Biochemist: A tryptophan sits on a loop at this site, beside a helix rich in aromatic and aliphatic side chains. The target is a glycosyl transferase family 1 domain-containing protein from Segetibacter aerophilus, and the binder is a 73-residue minibinder.

Target: MKIKYDVNEPYFFLANQFYKHKNHILVFEAVKLLREKGIFIKLVCSGKLEDYRNPDYIEQVKTYVIDNNLQNDIKMLGIIPREDQLCLMKNCLAVIQPSKFEGWSTVIEDAKTLQMPILASTFGVHKEQLEDKGLYFDEDSSQSLATLLEGYLNGSVKRPLPFDNYEQRVAKFARLFIDLYK

Starting binder: MTVEEYKEELVRLVIESGNLIKALSEIYEQIKEKAETDPEFAELKERLEVLMRRANYYPEDGAREILRMLREM

Co-folded model of the target and the binder:
Amino acid sequence: MKIKYDVNEPYFFLANQFYKHKNHILVFEAVKLLREKGIFIKLVCSGKLEDYRNPDYIEQVKTYVIDNNLQNDIKMLGIIPREDQLCLMKNCLAVIQPSKFEGWSTVIEDAKTLQMPILASTFGVHKEQLEDKGLYFDEDSSQSLATLLEGYLNGSVKRPLPFDNYEQRVAKFARLFIDLYK
Amino acid sequence: MTVEEYKEELVRLVIESGNLIKALSEIYEQIKEKAETDPEFAELKERLEVLMRRANYYPEDGAREILRMLREM
């Protein structure tokens, strides 16, 4: 991955398609806020660089990076093979899931399987998936995310306990069904 | 039908079809209007929504584990 994608330093990973509700610009703003404080982080993003429902959105994203001189802080890879995405996820500092809306996040489930720390917005489904093992930020506050990232980097925010494995998660789901019967 | 009868029907649908997503969806559609005026059905509707959000991630493995747990009851 380091050679293929030119990723040679520690990085945070964001693996959402570039739909507007996935909230990438909030994360980019947090990177900018940290940079203004002299804290430099690398963000690697994967996912389609297009939102057909908001066709101007990707240009706004690219313009934000250029206007704020974030070209060396943020790498947008576009669509990559799933095995490469999982490899990048496994080797990152933490996964960032900033979405304002989604069903059941496959990115969060992949991160759980890989036992990766997850920084997630406080959107309700994220709280269901992660419970007390998520590191949460306000989906509307780039300062909330910047503060969380700074604490994560300096060690004042601790990594959560390990996640359940897949078999355990299946059993937990089945228990929820069985509990209807009671 | 009562809430409890719908819960029993859900179990029967899972056993008969082995299709968890279809079974959840069928019961949800049958009770969603009742949930507008009856708190017990509103609670069932909410609990079904929780399961339906997760079911797409565990469709076959979820059904298998549910059936295993039912046999132990």
């Amino acid at each position: 991955m380091k050679i293929k994608y030119d990723v040679n330093e520690p990085y945070f990973f964001l693996a959402n398609q570039f739909y507007k509700h996935k909230n990438h610009i909030l994360v980019f703003e947090a990177v900018k806020l940290l940079r203004e404080k002299g804290i430099f982080i690398k963000l690697v993003c994967s996912g389609k660089l297009e939102d057909y429902r908001n066709p101007d959105y990707i240009e706004q994203v690219k313009t934000y990076v250029i206007d704020n001189n974030l070209q060396n802080d943020i790498k947008m890879l576009g669509i990559i093979p799933r095995e490469d995405q999982l490899c990048l996820m496994k080797n990152c500092l933490a996964v960032i899931q900033p979405s304002k809306f989604e069903g059941w996040s496959t990115v969060i489930e992949d991160a759980k399987t890989l036992q990766m720390p997850i920084l997630a917005s406080t959107f309700g489904v994220h709280k269901e998936q992660l419970e007390d093992k998520g590191l949460y930020f306000d989906e509307d506050s780039s300062q909330s995310l910047a503060t969380l990232l700074e604490g994560y980097l300096n060690g004042s925010v601790k990594r959560p306990l390990p996640f359940d494995n897949y078999e355990q998660r299946v059993a937990k789901f089945a228990r929820l069904f069985i509990d209807l019967y009671k | 039908m009562t809430v409890e009868e719908y819960k029993e029907e859900l179990v029967r649908l899972v056993i008969e079809s082995g299709n968890l997503i279809k079974a959840l969806s069928e019961i949800y559609e049958q009770i969603k209007e009742k949930a507008e005026t009856d708190p017990e059905f509103a609670e069932l509707k909410e609990r079904l929504e929780v399961l339906m959000r997760r079911a797409n991630y565990y469709p076959e493995d979820g059904a298998r584990e549910i059936l295993r747990m039912l046999r132990e009851m």

Structural biologist: All structures and binding effects here are computed from modelled interfaces, not measured. Each variant is compared with the parent, the best design so far.

Biochemist: What do E8→D in the binder's helix 1 and Y57→L in helix 3 do?

Structural biologist: The predicted effect is neutral. Either acid at position 8 only grazes the target's Y181. Leucine at 57 keeps the tyrosine's packing against target W104 and E109 but loses Y166, while binder K7 gains contact with Y181, perhaps compensating. The parent stays.

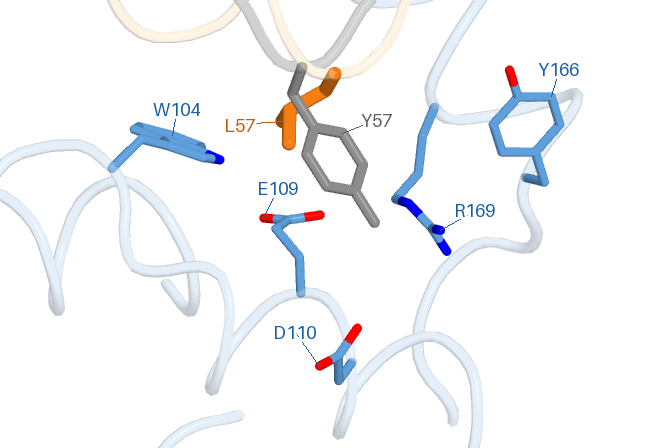
Y57→L near target W104, E109 and Y166, with the old side chain gray, the new one orange and target residues blue. Dashes in these pictures mark polar contacts in a single prediction; only those that persist from model to model count as bonds in the text.

Biochemist: And L10→Q, in helix 1?

Structural biologist: Strongly negative, by prediction, and the binder cannot be placed reliably. L10 rests against the target's F177, so a polar amide probably suits this oily spot poorly.

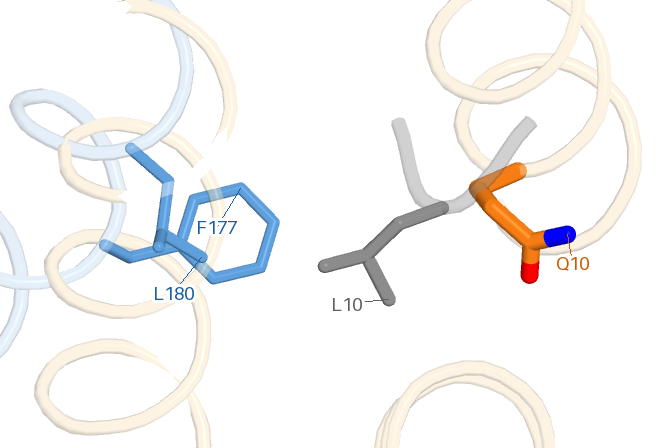
L10→Q, overlaid on the parent's pose, with target F177 and L180.

Biochemist: What about R47→Q, R54→H, A55→F and Y58→L, all in helix 3?

Structural biologist: They have a large negative predicted effect, with no trustworthy pose. In the parent, R47 hydrogen-bonds to the backbone of target D179, R54 forms a salt bridge with E128, and A55 and Y58 lie by F173. Shortening both arginines could be costly, but the four mutations cannot be separated here.

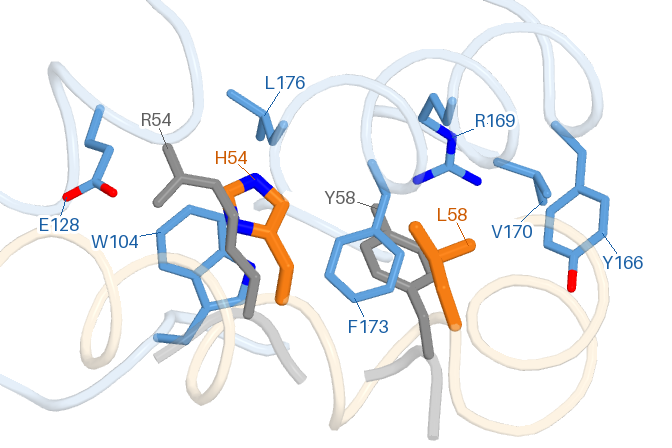
Y58→L and R54→H with target W104, E128, Y166 and F173.

Biochemist: Then Y58→L alone?

Structural biologist: The predicted effect is neutral, so the parent is retained. Leucine still covers target Y166, V170 and F173, giving up only R169. This mutation alone therefore doesn't account for the previous result.

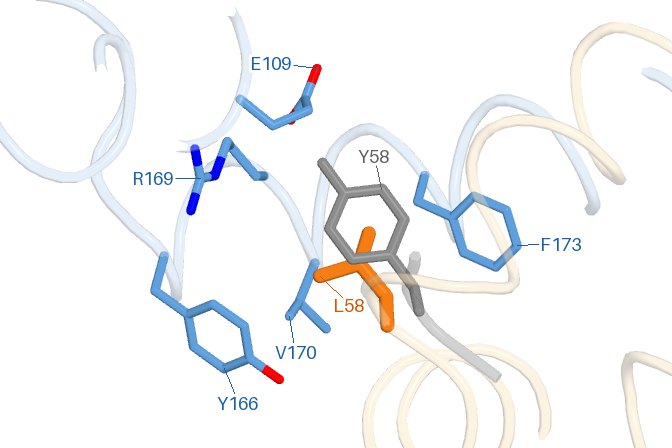
Y58→L with target Y166, R169, V170 and F173.

Biochemist: Suppose Y58→F comes with E65→L, further along helix 3.

Structural biologist: The predicted effect is positive, and this variant becomes the parent. Phenylalanine keeps the tyrosine's packing partners without the hydroxyl. At 65, leucine replaces a charge lying against target V170 and A174 and also reaches A171, which binder M69 lets go. A better hydrophobic match is plausible, though neither mutation is isolated.

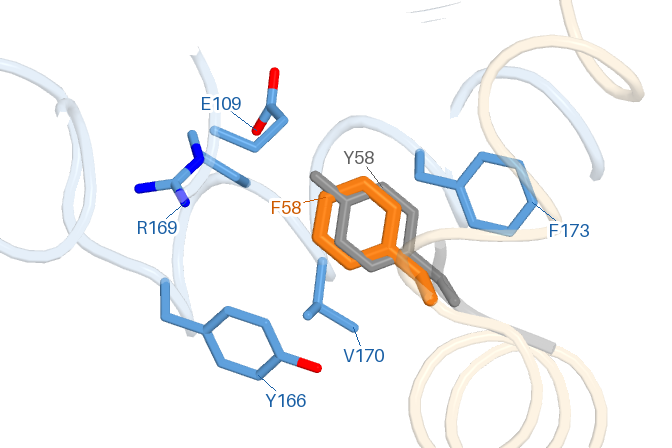
Y58→F with target Y166, R169, V170 and F173.

Biochemist: How about L24→H in helix 2, Y57→D and L65→I in helix 3, and M73→K at the tail?

Structural biologist: Together their predicted effect is heavily negative, and the pose is uncertain. The parent's Y57 hydrogen-bonds to target D110 and packs against E109, so aspartate would face two like charges. Polar groups would also arrive near target F177 and I178, and isoleucine would reshape the contact at 65. Any of these could contribute.

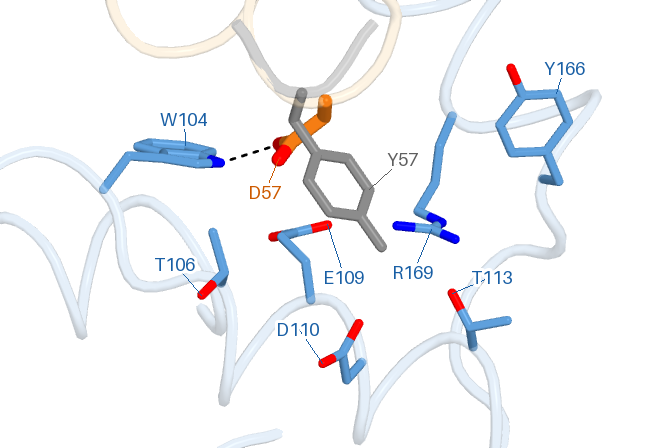
Y57→D with target W104, E109, D110 and Y166.

Biochemist: What does E49→I do in helix 3?

Structural biologist: Its predicted effect is negative. Neither side chain makes lasting contact with the target. Binder Y57 loses its packing against target Y166, but the contacts don't explain why.

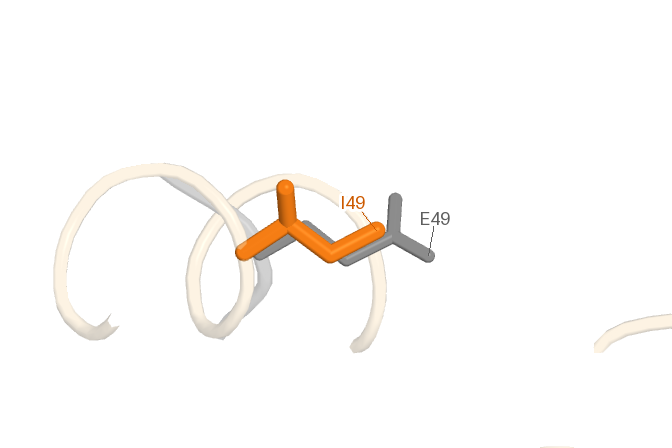
E49→I, with no target residue close enough to be drawn.

Biochemist: And K7→Y in helix 1 with L51→F in helix 3?

Structural biologist: The prediction is a large negative effect. Tyrosine gains packing against target Y181 but loses the lysine's hydrogen bond to the L180 backbone. Phenylalanine at 51 keeps target F173, L176 and F177 and adds L180. The lost bond or crowding by the rings may outweigh the added contact.

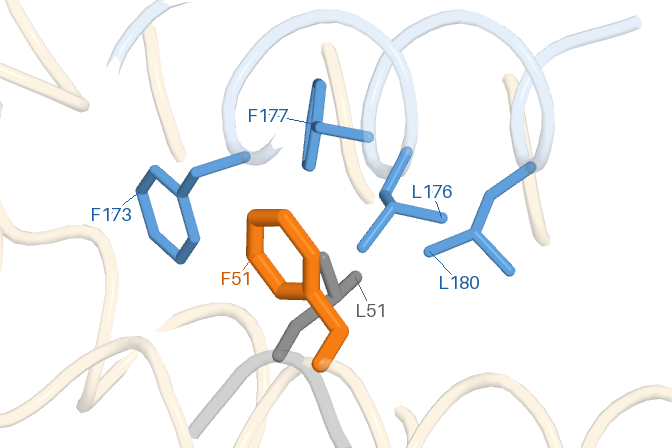
L51→F with target F173, L176, F177 and L180.

Biochemist: What happens with K7→R, L20→P, R54→W and D61→M, spread over all three helices?

Structural biologist: The predicted effect is severely negative, with no dependable placement. Proline could distort helix 2 where L20 meets target F173 and F177. Tryptophan cannot reproduce R54's salt bridge to target E128, nor methionine D61's hydrogen bond to Y166. Even the conservative change at 7 cannot be cleared.

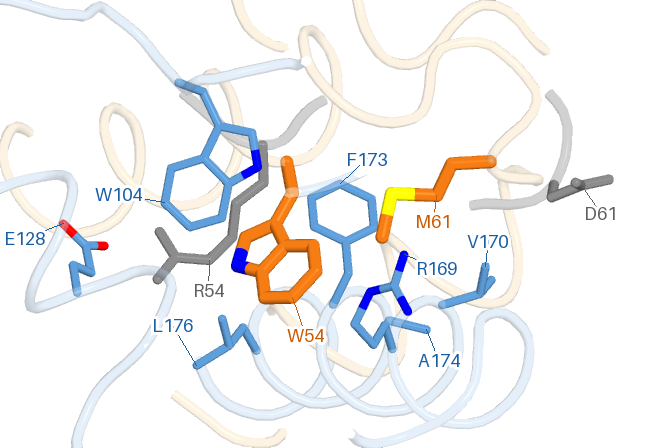
R54→W and D61→M, overlaid on the parent's pose, with target W104, E128, V170 and F173.

Biochemist: How do L10→W in helix 1 and L44→W in helix 3 fare?

Structural biologist: Their predicted effect is strongly negative. W10 extends from target F177 to L180 and Y181, and W44 meets L180 as the leucine does. However, binder K7 loses its packing against L180, and Y57 its packing against Y166. The bulky rings may disturb how the helices sit.

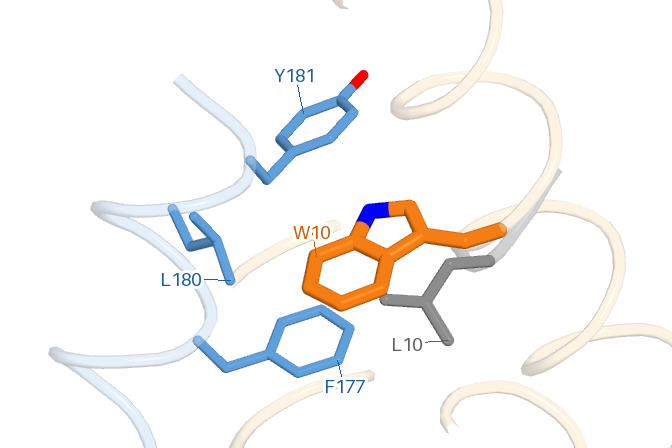
L10→W with target F177, L180 and Y181.

Biochemist: What about V11→I, L20→I, R47→L and F58→M?

Structural biologist: A large negative effect is predicted, and the binding geometry is unresolved. Three swaps stay hydrophobic but change the shapes offered to target F173 and F177. Leucine at 47 cannot make the arginine's hydrogen bond to the D179 backbone. Which change matters most is unknown.

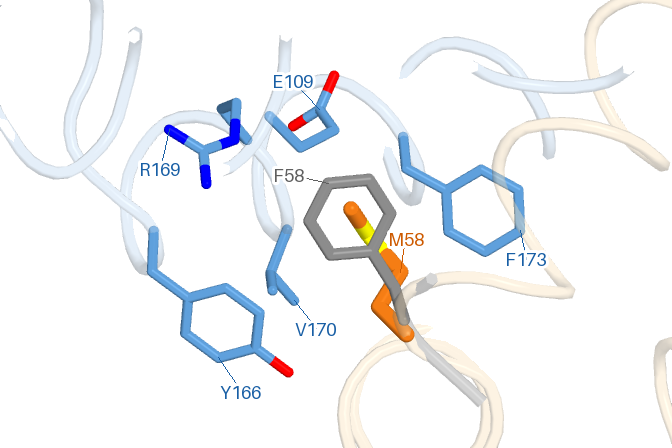
F58→M with target Y166, R169, V170 and F173.

Biochemist: And L20→F with F58→L?

Structural biologist: The predicted effect is sharply negative, without a credible pose. Leucine at 58 is tolerated in the starting design, so suspicion falls on a ring at 20 crowding target F173 and F177. That remains an inference, since the parent has changed.

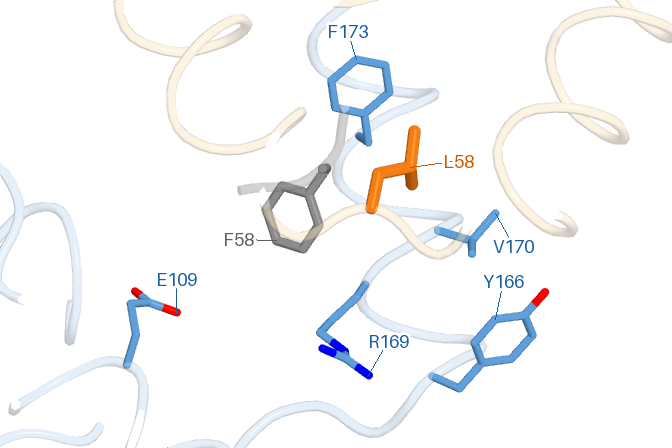
F58→L with target Y166, R169, V170 and F173.

Biochemist: What do K7→L and R54→K do together?

Structural biologist: The effect is predicted to be negative. L7 packs against target L180 and Y181 and makes a backbone hydrogen bond to Y181, but the bond to L180 goes. K54 keeps target W104, F173 and L176 yet loses the E128 salt bridge, so charge alone may not replace arginine's reach. Binder Y57 also loses D110 and Y166.

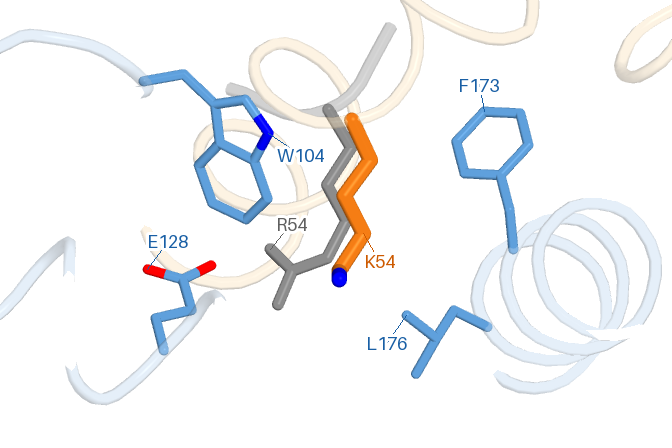
R54→K with target W104, E128, F173 and L176.

Biochemist: And R47→W with R53→N, in helix 3?

Structural biologist: The predicted effect is very negative, and no convincing pose emerges. The parent's R47 bonds to the target's D179 backbone, and R53 pairs with E128. Neutral asparagine cannot form that salt bridge and tryptophan is unlikely to mimic R47, so either loss could be responsible.

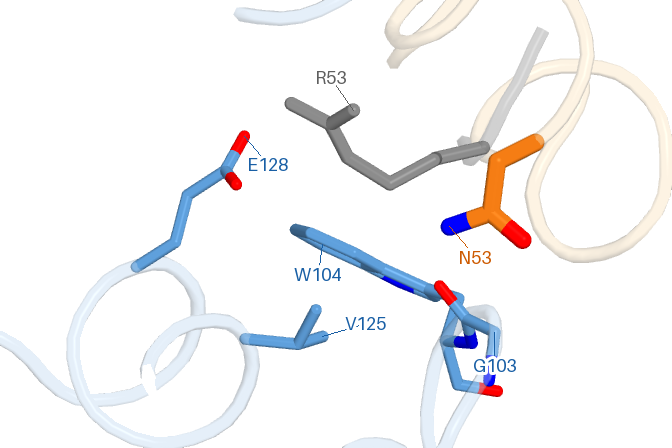
R53→N, overlaid on the parent's pose, with target G103, W104, V125 and E128.

Biochemist: What about V11→A, in helix 1?

Structural biologist: Here the predicted effect is positive, and the mutation is carried forward. Valine packs against target F177 and Y181. Alanine gives up F177 but keeps Y181 and gains a backbone hydrogen bond to it. The smaller side chain probably lets Y181 settle closer.

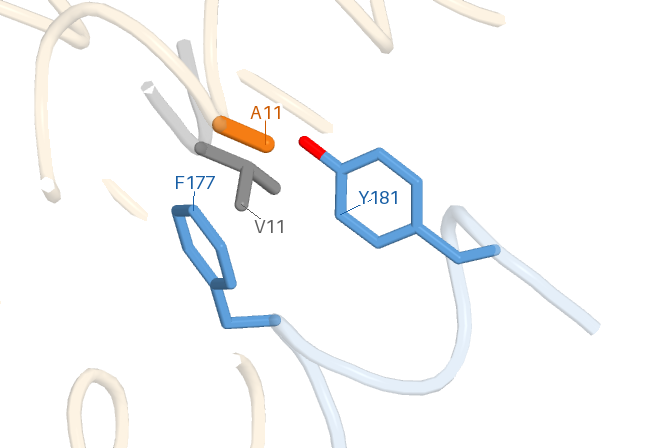
V11→A with target F177 and Y181.

Biochemist: And S25→E in helix 2, V50→A and P59→E in helix 3, and M73→A?

Structural biologist: The set has a positive predicted effect and becomes the parent. Positions 25 and 59 have no steady target contact, and 50 only brushes target E128 and L176, before and after. A73 gives up the methionine's packing against I178 and Y181, while binder R53 gains packing against W104. Removing proline might steady helix 3, and trimming 50 might make room for R53, but no mutation can be credited alone.

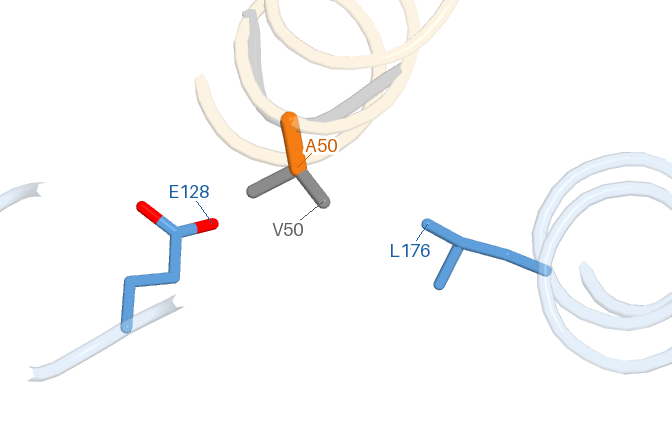
V50→A with target E128 and L176.

Biochemist: Which design is best overall?

Structural biologist: This last one, carrying V11→A, S25→E, V50→A, Y58→F, P59→E, E65→L and M73→A. Its interface is modelled with confidence, and its predicted binding is far better than the starting design's.

Final binder: MTVEEYKEELARLVIESGNLIKALEEIYEQIKEKAETDPEFAELKERLEALMRRANYFEEDGARLILRMLREA

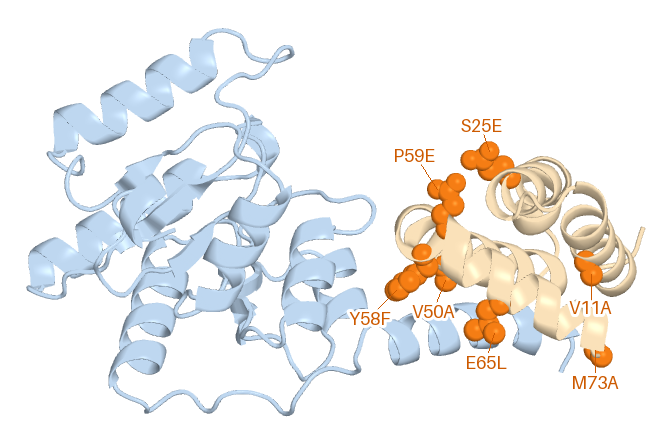
The final complex, with the target pale blue, the binder pale orange and side chains that differ from the start as orange spheres.

Biochemist: So what does this target want from a binder?

Structural biologist: The predictions favor a closely fitted hydrophobic face with polar anchors at its edges. Binder L10, V14, L20, L24, L51, I66 and L70 surround target F177, with L20 and L51 also meeting F173. Phenylalanine at 58 and leucine at 65 cover the stretch around target V170, and a small residue at 11 suits Y181.

At the edges, they favor keeping binder R53 and R54 against target E128 and W104, K7 and R47 bonded to the backbone at L180 and D179, Y57 by D110, and D61 by Y166. Variants that put a polar residue at 10, larger rings at 10, 20 or 51, or an acid at 57, or that replace the arginines, fare poorly in the predictions, although most of that evidence comes from combined mutations.